The target is a cupin domain protein from Aliiroseovarius, annotated as an (S)-ureidoglycine aminohydrolase. The site spans several strands and neighbouring loops, mixing nonpolar side chains with charged ones. The binder was a 117-residue nanobody, numbered sequentially along its chain, as was the target. All structures and binding effects here were computed, not measured, and may be mistaken.

Target sequence: MIPHVVDLSKTSDAKTSRRLADIPNCVVEGDPHQDIWVHSTSPDGKLTVGVWTSTPGKWHAFAGKEEYCYIVSGRCALIHEDGTRQEFTAGGSFFIPDGFKGFWEVIETTTKHFVIRDTKP

Starting nanobody: QVQLQESGGGLVQPGGSLRLSCAASGSISSIEFMGWYRQAPGKQRELVAAIFDDGSTYYADSVKGRFTISRDNAKNTVYLQMNSLKPEDTAVYYCTAENSVTGKQYWGQGTQVTVSS

Backbone model:
């Protein structure tokens, strides 16, 4: 079957919600709640494209992946384990390489478009 | 979709041991952690132990030193070794897994562990 172009500006039916406090040892500050819309997943499940929203909070960044982010709205930061802080707002884009250790922080409710590649063997 | 199949529950005397197994199948490549919850009658569901993709682990205070979680990546199977079992460990034990990308959480059917004389 020939795939169609996926439009991230439109709503996906594949929505999941989560409260990060439900993940042990994850949240450092606040009570972030997230909505995730999956727009595309590769056949092997290793590439996911979608839209994500998080309310404010700070948590340990998840491992085993690399991620391109484009910030649609809000204000967030990526904080390296050495304390280096990089902030992003609407129009900002960044890449989180595999092996990054640190924190996500959402300062104002943030919406991003993402592409995530699972790097686990 | 991810399917989780538990096994290893049963009846055991106080001080005894059981080993629970949870085999995962399906679209497992993005699972952040796998773990075990338990629920005794009239009690809230409690996270007992978890193992994360980076190998780190979590244990509830009530089971530290008695329970050990481990993973066999070749079989996509997580084990919970339960030693020095007490009557208060009696519960239905549920395997769980969470997709790190989507946040979707998967649950097994549960396996009964009963600790009594």
């Amino acid at each position: 079957m020939i795939p169609h172009v996926v439009d991230l500006s439109k709503t996906s039916d594949a929505k999941t919600s989560r409260r990060l406090a439900d993940i042990p040892n994850c949240v450092v500050e606040g009570d972030p709640h997230q909505d995730i819309w999956v727009h595309s997943t590769s056949p092997d499940g290793k590439l996911t494209v979608g839209v994500w929203t998080s309310t404010p909070g700070k948590w340990h960044a998840f491992a085993g992946k690399e991620e391109y982010c484009y910030i649609v709205s809000g204000r967030c930061a990526l904080i390296h384990e050495d304390g280096t802080r990089q902030e992003f707002t609407a129009g900002g884009s960044f890449f989180i390489p595999d092996g990054f250790k640190g924190f996500w922080e959402v300062i104002e409710t943030t919406t991003k478009h993402f592409v995530i590649r699972d790097t686990k063997p | 979709q991810v399917q989780l199949q538990e096994s290893g529950g049963g009846l055991v005397q106080p001080g005894g041991s059981l080993r629970l197994s949870c085999a995962a199948s399906g679209s497992i490549s993005s699972i952040e952690f796998m773990g075990w919850y338990r629920q005794a009658p009239g009690k809230q569901r409690e996270l007992v132990a978890a193992i994360f993709d980076d190998g780190s682990t979590y244990y509830a205070d009530s089971v530290k030193g008695r329970f050990t979680i481990s993973r066999d990546n070749a079989k996509n199977t997580v084990y919970l070794q339960m030693n020095s079992l007490k009557p208060e460990d009696t519960a239905v034990y549920y395997c769980t897994a969470e997709n790190s990308v989507t946040g979707k959480q998967y649950w097994g059917q549960g396996t009964q562990v009963t600790v009594s004389s």

In the starting model, CDR1 lay along the target's Gly45, Lys46, Asp118, Phe62 and Ile23. CDR2 met the target's Pro24 and Lys120, while CDR3 reached its Arg18 and the strands carrying Thr48 and Ile116. Each variant was made from the working design, the best one up to that point.

## Variant 1: Ser30Tyr

Ser30, in CDR1, held the target's Asp118 only through a backbone hydrogen bond. In the prediction, changing it to tyrosine seemed to help binding, and this became the working design. Tyr30 kept that bond, packed against the target's Thr48, Ile116 and Asp118, and hydrogen-bonded to Thr48 and the nearby backbone. The ring probably covered surface that serine was too short to reach.

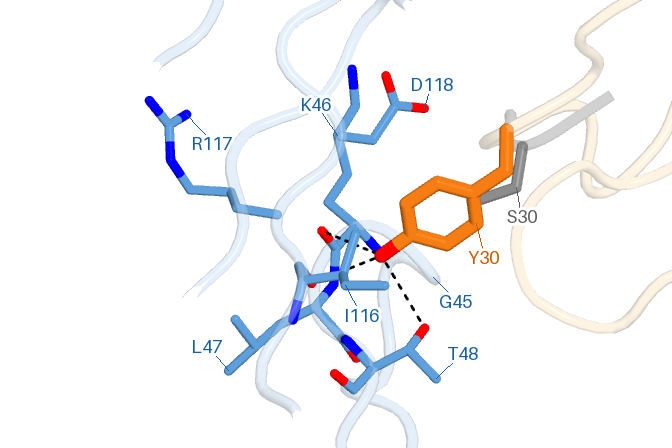
Ser30Tyr near Thr48, Ile116 and Asp118, with the old side chain gray, the new one orange and the target's residues blue. In every panel, a dashed line is a polar contact in that particular model; some don't hold up in repeat predictions, and the text doesn't count them.

## Variant 2: Phe33Trp and Tyr58Met

Phe33 in CDR1 rested on the target's Ile23, and Tyr58 in CDR2 on its Pro24. What changing them to tryptophan and methionine did, basically, was leave predicted binding as it was, so neither was kept. Trp33 additionally reached the target's Pro24, and Met58 its Asn25. Why the wider contact brought no gain was unclear.

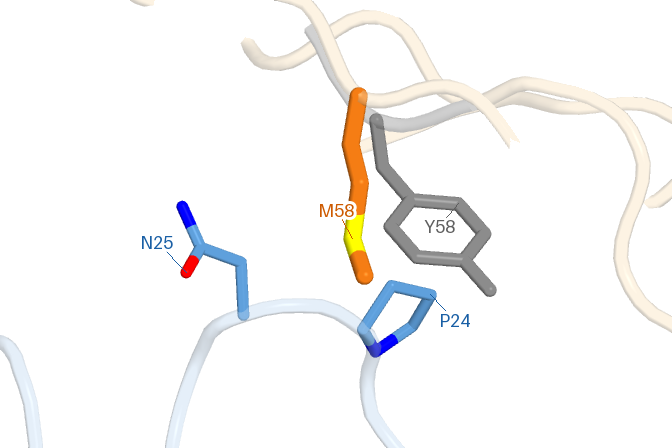
Tyr58Met beside the target's Pro24 and Asn25.

## Variant 3: Glu98His

Glu98, in CDR3, formed a salt bridge with the target's Arg18 and leaned on its Ile23. Against this target, the histidine variant was predicted to be a better binder than the working design, and replaced it. His98 hydrogen-bonded to Arg18 and still touched Ile23, while the binder's Tyr30 traded the target's Thr48 for Lys65 and Arg117. A polar ring may have suited this partly nonpolar spot better than a carboxylate, which is costly to strip of water.

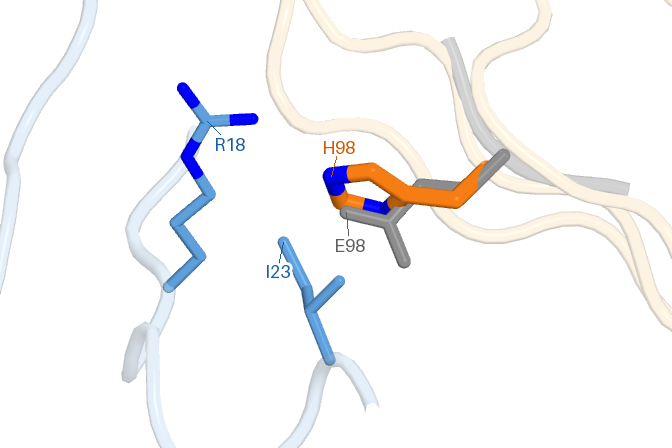
Glu98His with the target's Arg18 and Ile23.

## Variant 4: Ser29Arg

Ser29, in CDR1, touched and hydrogen-bonded to the target's Asp118. Modelled binding with arginine there was preserved, and the working design stayed as it was. Arg29 formed a salt bridge with Asp118, bonded to the backbone of the target's Asp44 and lay along its Gly45 and Lys46. The binder's Tyr30 lost some of its own contacts, which may have offset these gains.

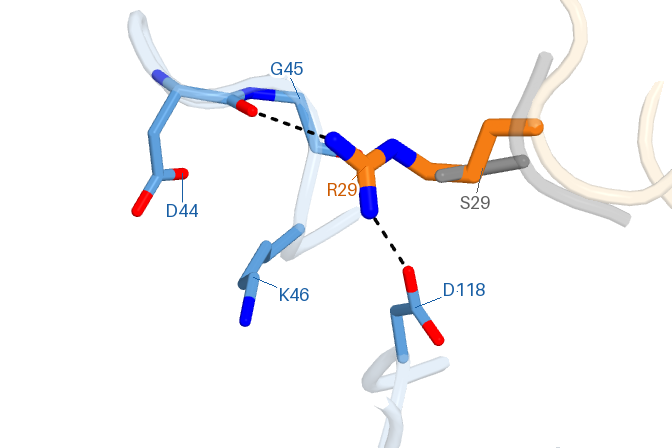
Ser29Arg with the target's Asp44, Gly45, Lys46 and Asp118.

## Variant 5: Asp53Asn and Tyr58Phe

In CDR2, Asp53 made a salt bridge with the target's Lys120, and Tyr58 sat on its Pro24. Set against the working design, the variant with both changes was expected to bind about the same, and was not adopted. Asn53 hydrogen-bonded to Lys120, and Phe58 stayed on Pro24. Neither the charge nor the hydroxyl appeared essential, although they were removed together.

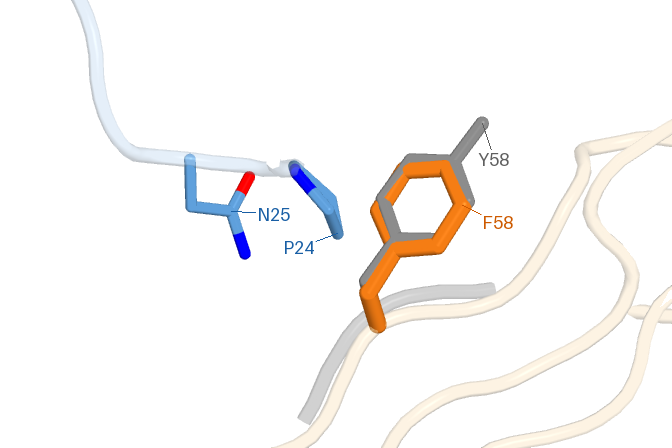
Tyr58Phe next to the target's Pro24 and Asn25.

## Variant 6: Ser100Leu

Ser100, in CDR3, touched the target's Phe62 and made a backbone hydrogen bond to its Arg18. Leucine seemed to hurt binding in the model, so serine stayed. Leu100 kept both contacts, but CDR1 lost some packing, including that of the binder's Glu32 on Phe62. The larger side chain may have crowded the neighbouring loop.

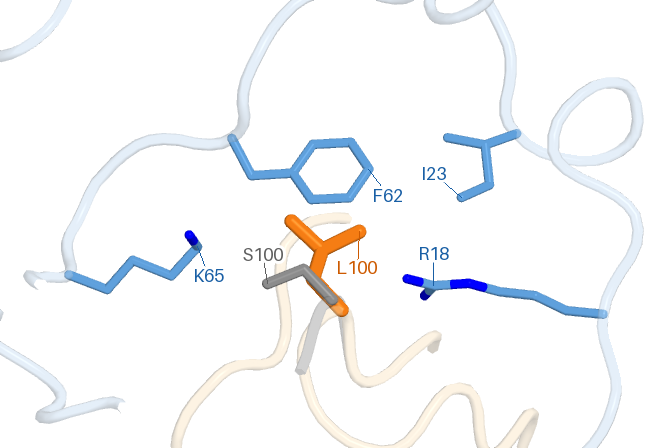
Ser100Leu among the target's Arg18, Ile23, Phe62 and Lys65.

## Variant 7: Val101Met

Val101, in CDR3, nestled against the target's Thr48, Lys65 and Ile116. What methionine did was sharply reduce predicted binding, and it was dropped. Met101 still touched Lys65 and Ile116 but lost Thr48. Since both side chains are nonpolar, shape was the likely problem, with a long, flexible chain fitting less well than a compact, branched one.

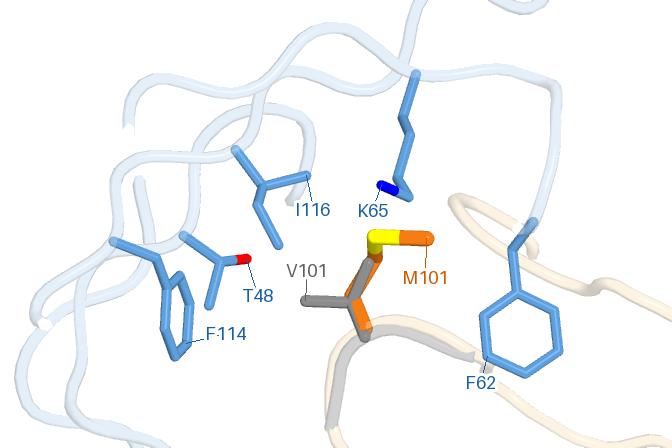
Val101Met with the target's Thr48, Lys65, Phe114 and Ile116.

## Variant 8: Glu32Phe and His98Arg

Glu32 in CDR1 lay against the target's Phe62, while His98 bonded to its Arg18 and touched its Ile23. The variant with phenylalanine and arginine was computed to be a far worse binder than the working design, and both changes were discarded. Phe32 reached Ile23 as well as Phe62, whereas Arg98 kept Ile23 but lost the bond to Arg18. Placing one arginine near another was a plausible cause, though the bulk of Phe32 could also have contributed.

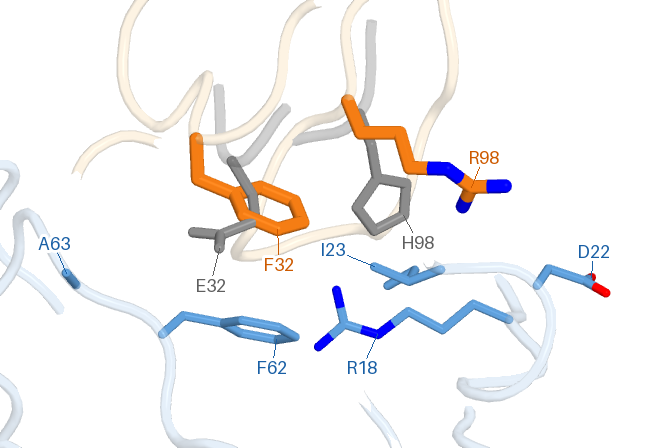
Glu32Phe and His98Arg near the target's Arg18, Ile23 and Phe62.

## Variant 9: Val101Asn

Val101, still packed against the target's Thr48, Lys65 and Ile116, was changed to asparagine. Predicted binding was impaired, and valine remained. Asn101 touched only Ile116 and made no compensating hydrogen bond. Taken with the methionine result, this suggested that the spot needed both valine's compact shape and its nonpolar surface.

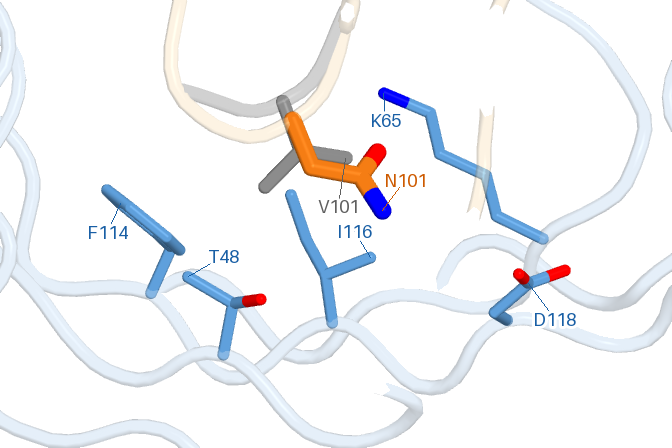
Val101Asn with the target's Thr48, Lys65 and Ile116.

## Variant 10: Lys104Met

Lys104, in CDR3, only grazed the target's Thr16. Compared with the working design, the methionine variant was modelled as binding about equally, and lysine was retained. Met104 made just as little contact, so the position probably lay too far out for its charge to matter.

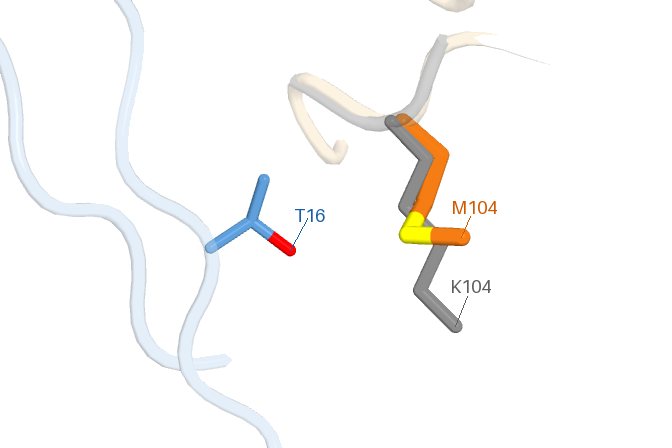
Lys104Met near the target's Thr16.

## Variant 11: Glu32Leu

Glu32 had the target's Phe62 as its only partner. Leucine appeared to help predicted binding and entered the working design. Leu32 packed against both Phe62 and the target's Ile23, with no contacts altered elsewhere. The gain likely came from replacing an unpaired charge with a hydrocarbon side chain between two hydrophobic residues. Phe32 had touched the same pair, but its effect was never separated from that of Arg98.

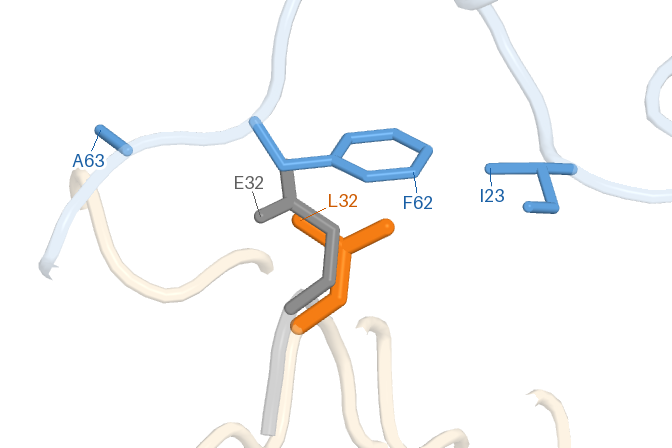
Glu32Leu with the target's Ile23, Phe62 and Ala63.

## Variant 12: Tyr30Arg

Tyr30 now packed against the target's Lys65, Ile116, Arg117 and Asp118 and bonded to the backbone at Lys46, Ile116 and Asp118. What arginine did, in effect, was leave computed binding where it stood, so tyrosine stayed. Arg30 touched only Asp118, forming a salt bridge with it. That charge pairing may have made up for the lost packing and hydrogen bonds.

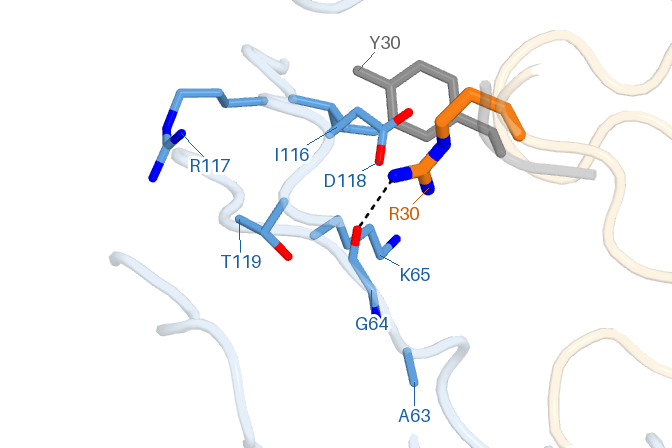
Tyr30Arg beside the target's Lys65, Ile116, Arg117 and Asp118.

## Variant 13: Asp53Thr

By this stage, the binder's Asp53 merely brushed the target's Lys120. The threonine variant was predicted to be about as good a binder as the working design, and was not carried forward. Thr53 was similarly distant from Lys120, which again suggested that the negative charge contributed little.

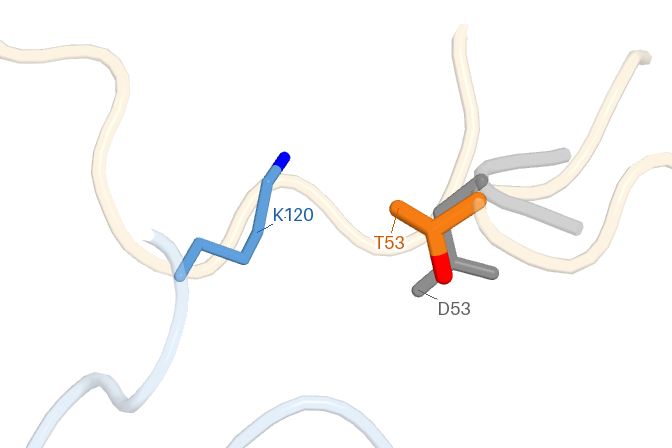
Asp53Thr near the target's Lys120.

## Variant 14: Asp53Trp

The same Asp53, at the fringe of the target's Lys120, was changed to tryptophan. Binding was expected to be preserved, and aspartate was left in place. Trp53 packed against the target's Ala63, Gly64 and Lys120. These loop contacts may have been too exposed to add much.

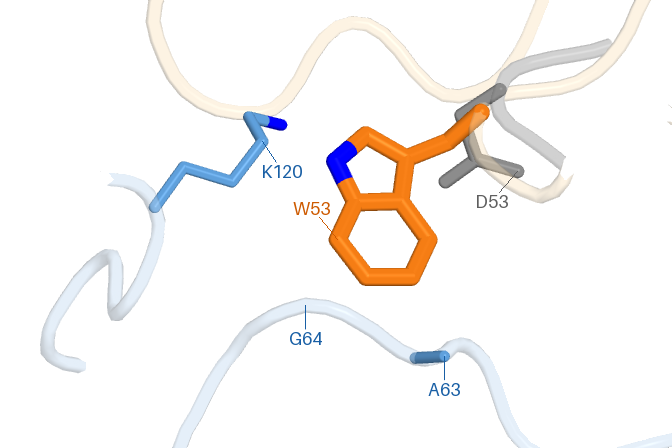
Asp53Trp with the target's Ala63, Gly64 and Lys120.

## Variant 15: Asn99Pro

Asn99, in CDR3, had only marginal contact with the target's Arg18. Relative to the working design, the proline variant was predicted to bind far more weakly, and was set aside. The model could not place it on the target with confidence, so there were no reliable contacts to inspect. Proline restricts the backbone and removes its amide hydrogen, and may have distorted the loop carrying the binder's His98, Ser100 and Val101.

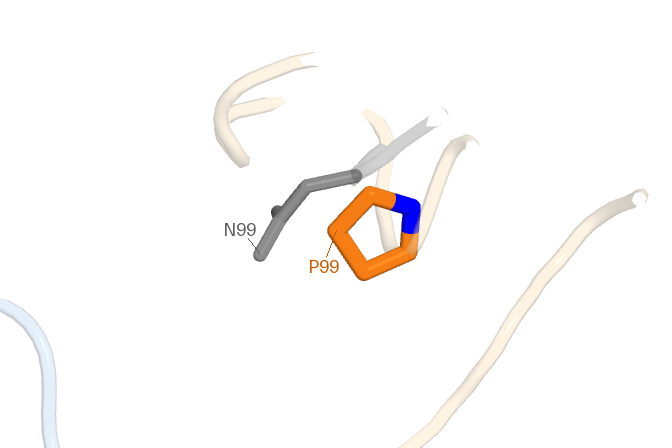
Asn99Pro, with no target residue close enough to be drawn.

## Variant 16: Tyr30Asn and His98Leu

Tyr30 lay along the target's Ile116 to Asp118, and His98 touched its Arg18 and Ile23. Changing them to asparagine and leucine seemed to hurt modelled binding, and neither was kept. Asn30 held Asp118 and bonded to the backbone of the target's Gly45, but lost the ring's broader packing. Leu98 kept Ile23 but could not hydrogen-bond to Arg18. Either loss, or both, could have been responsible.

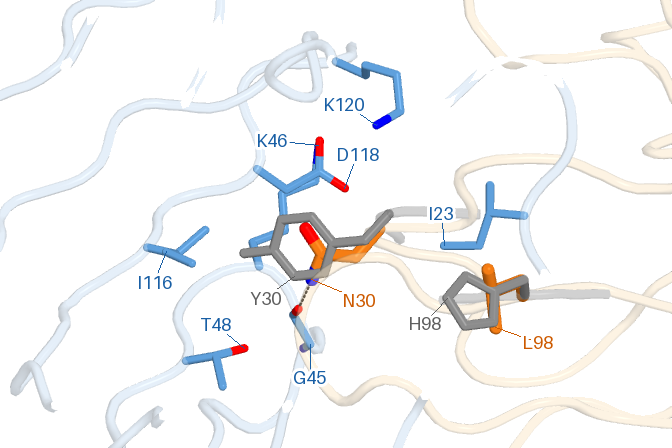
Tyr30Asn and His98Leu with the target's Ile23, Gly45, Ile116 and Asp118.

## Variant 17: Ser29Arg and Tyr58Trp

Ser29 still bonded to the target's Asp118, and Tyr58 still rested on its Pro24. What arginine and tryptophan did together was boost predicted binding, and both joined the working design. Arg29 made the same contacts as in variant 4, including the salt bridge to Asp118, though it sat close to the like charge of the target's Lys46. Trp58 presented a broader ring to Pro24. Arg29 alone had made little difference earlier, but that was before Leu32, and Trp58 was never tested alone, so neither could be given the credit.

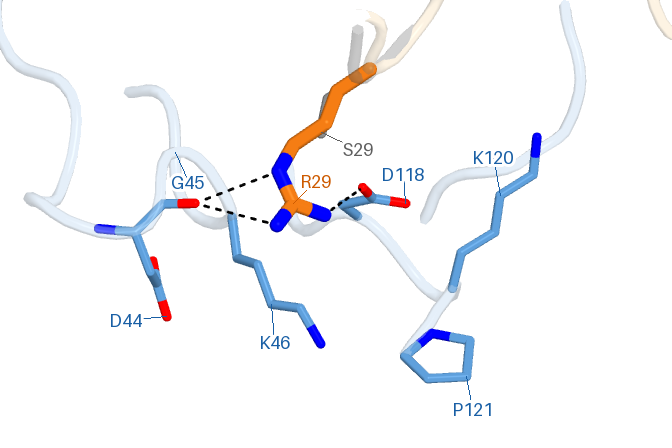
Ser29Arg with the target's Asp44, Gly45, Lys46 and Asp118.

## Variant 18: Arg29Met and Thr102Val

Arg29 spanned the target's Asp44 to Lys46 and paired with its Asp118, while Thr102 in CDR3 touched its Val38. The variant with methionine and valine was predicted to be a worse binder than the working design, which stood. Met29 still touched the target's Gly45 and Asp118 but lost the salt bridge and the hydrogen bond to Asp44. Val102 stayed on Val38, while the binder's Val101 lost contact with the target's Lys65. Losing arginine's polar contacts was a plausible cause, but the two changes were not separated.

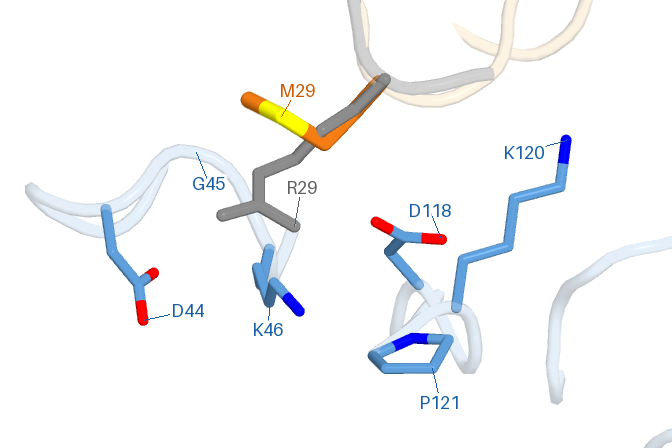
Arg29Met with the target's Asp44, Gly45, Lys46 and Asp118.

## The best design and what the predictions favored

The best design was variant 17, carrying Ser29Arg, Ser30Tyr, Glu32Leu, Tyr58Trp and Glu98His. It was predicted to bind far better than the starting nanobody, with a confidently modelled interface.

Final nanobody: QVQLQESGGGLVQPGGSLRLSCAASGSIRYILFMGWYRQAPGKQRELVAAIFDDGSTWYADSVKGRFTISRDNAKNTVYLQMNSLKPEDTAVYYCTAHNSVTGKQYWGQGTQVTVSS

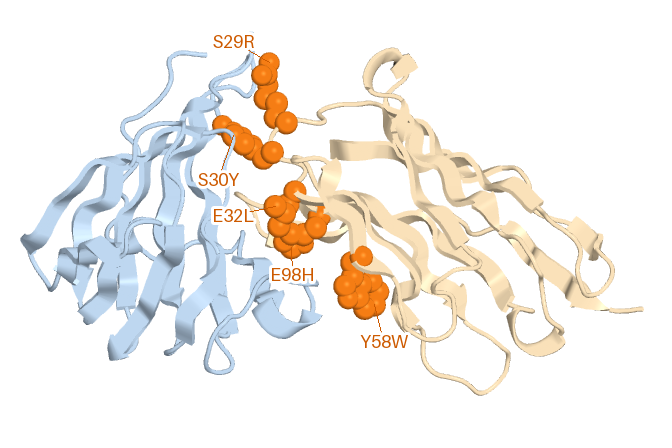
The final complex, with the target pale blue, the binder pale orange and the side chains that differ from the start as orange spheres.

The predictions favored nonpolar cover for the target's Ile23, Pro24 and Phe62, supplied by the binder's Leu32, Phe33, Leu47, Phe52 and Trp58. Near the target's Asp118, they favored a long side chain capable of polar contacts at binder position 30, where tyrosine and arginine did about equally well. Arginine at 29 also paired with Asp118, though its benefit appeared only alongside Trp58.

In CDR3, they favored histidine at 98, able to bond to the target's Arg18 while packing on its Ile23, a small serine at 100, and compact, nonpolar valine at 101 against the target's Thr48, Lys65 and Ile116. Binder positions 53 and 104 tolerated the changes tried but offered no gain.

The predictions argued against proline at binder position 99, added bulk at 100, a longer or polar side chain at 101, and an unpaired acid at 32. Less certainly, because other changes came with them, they also argued against arginine or leucine at 98, both of which gave up the hydrogen bond to the target's Arg18.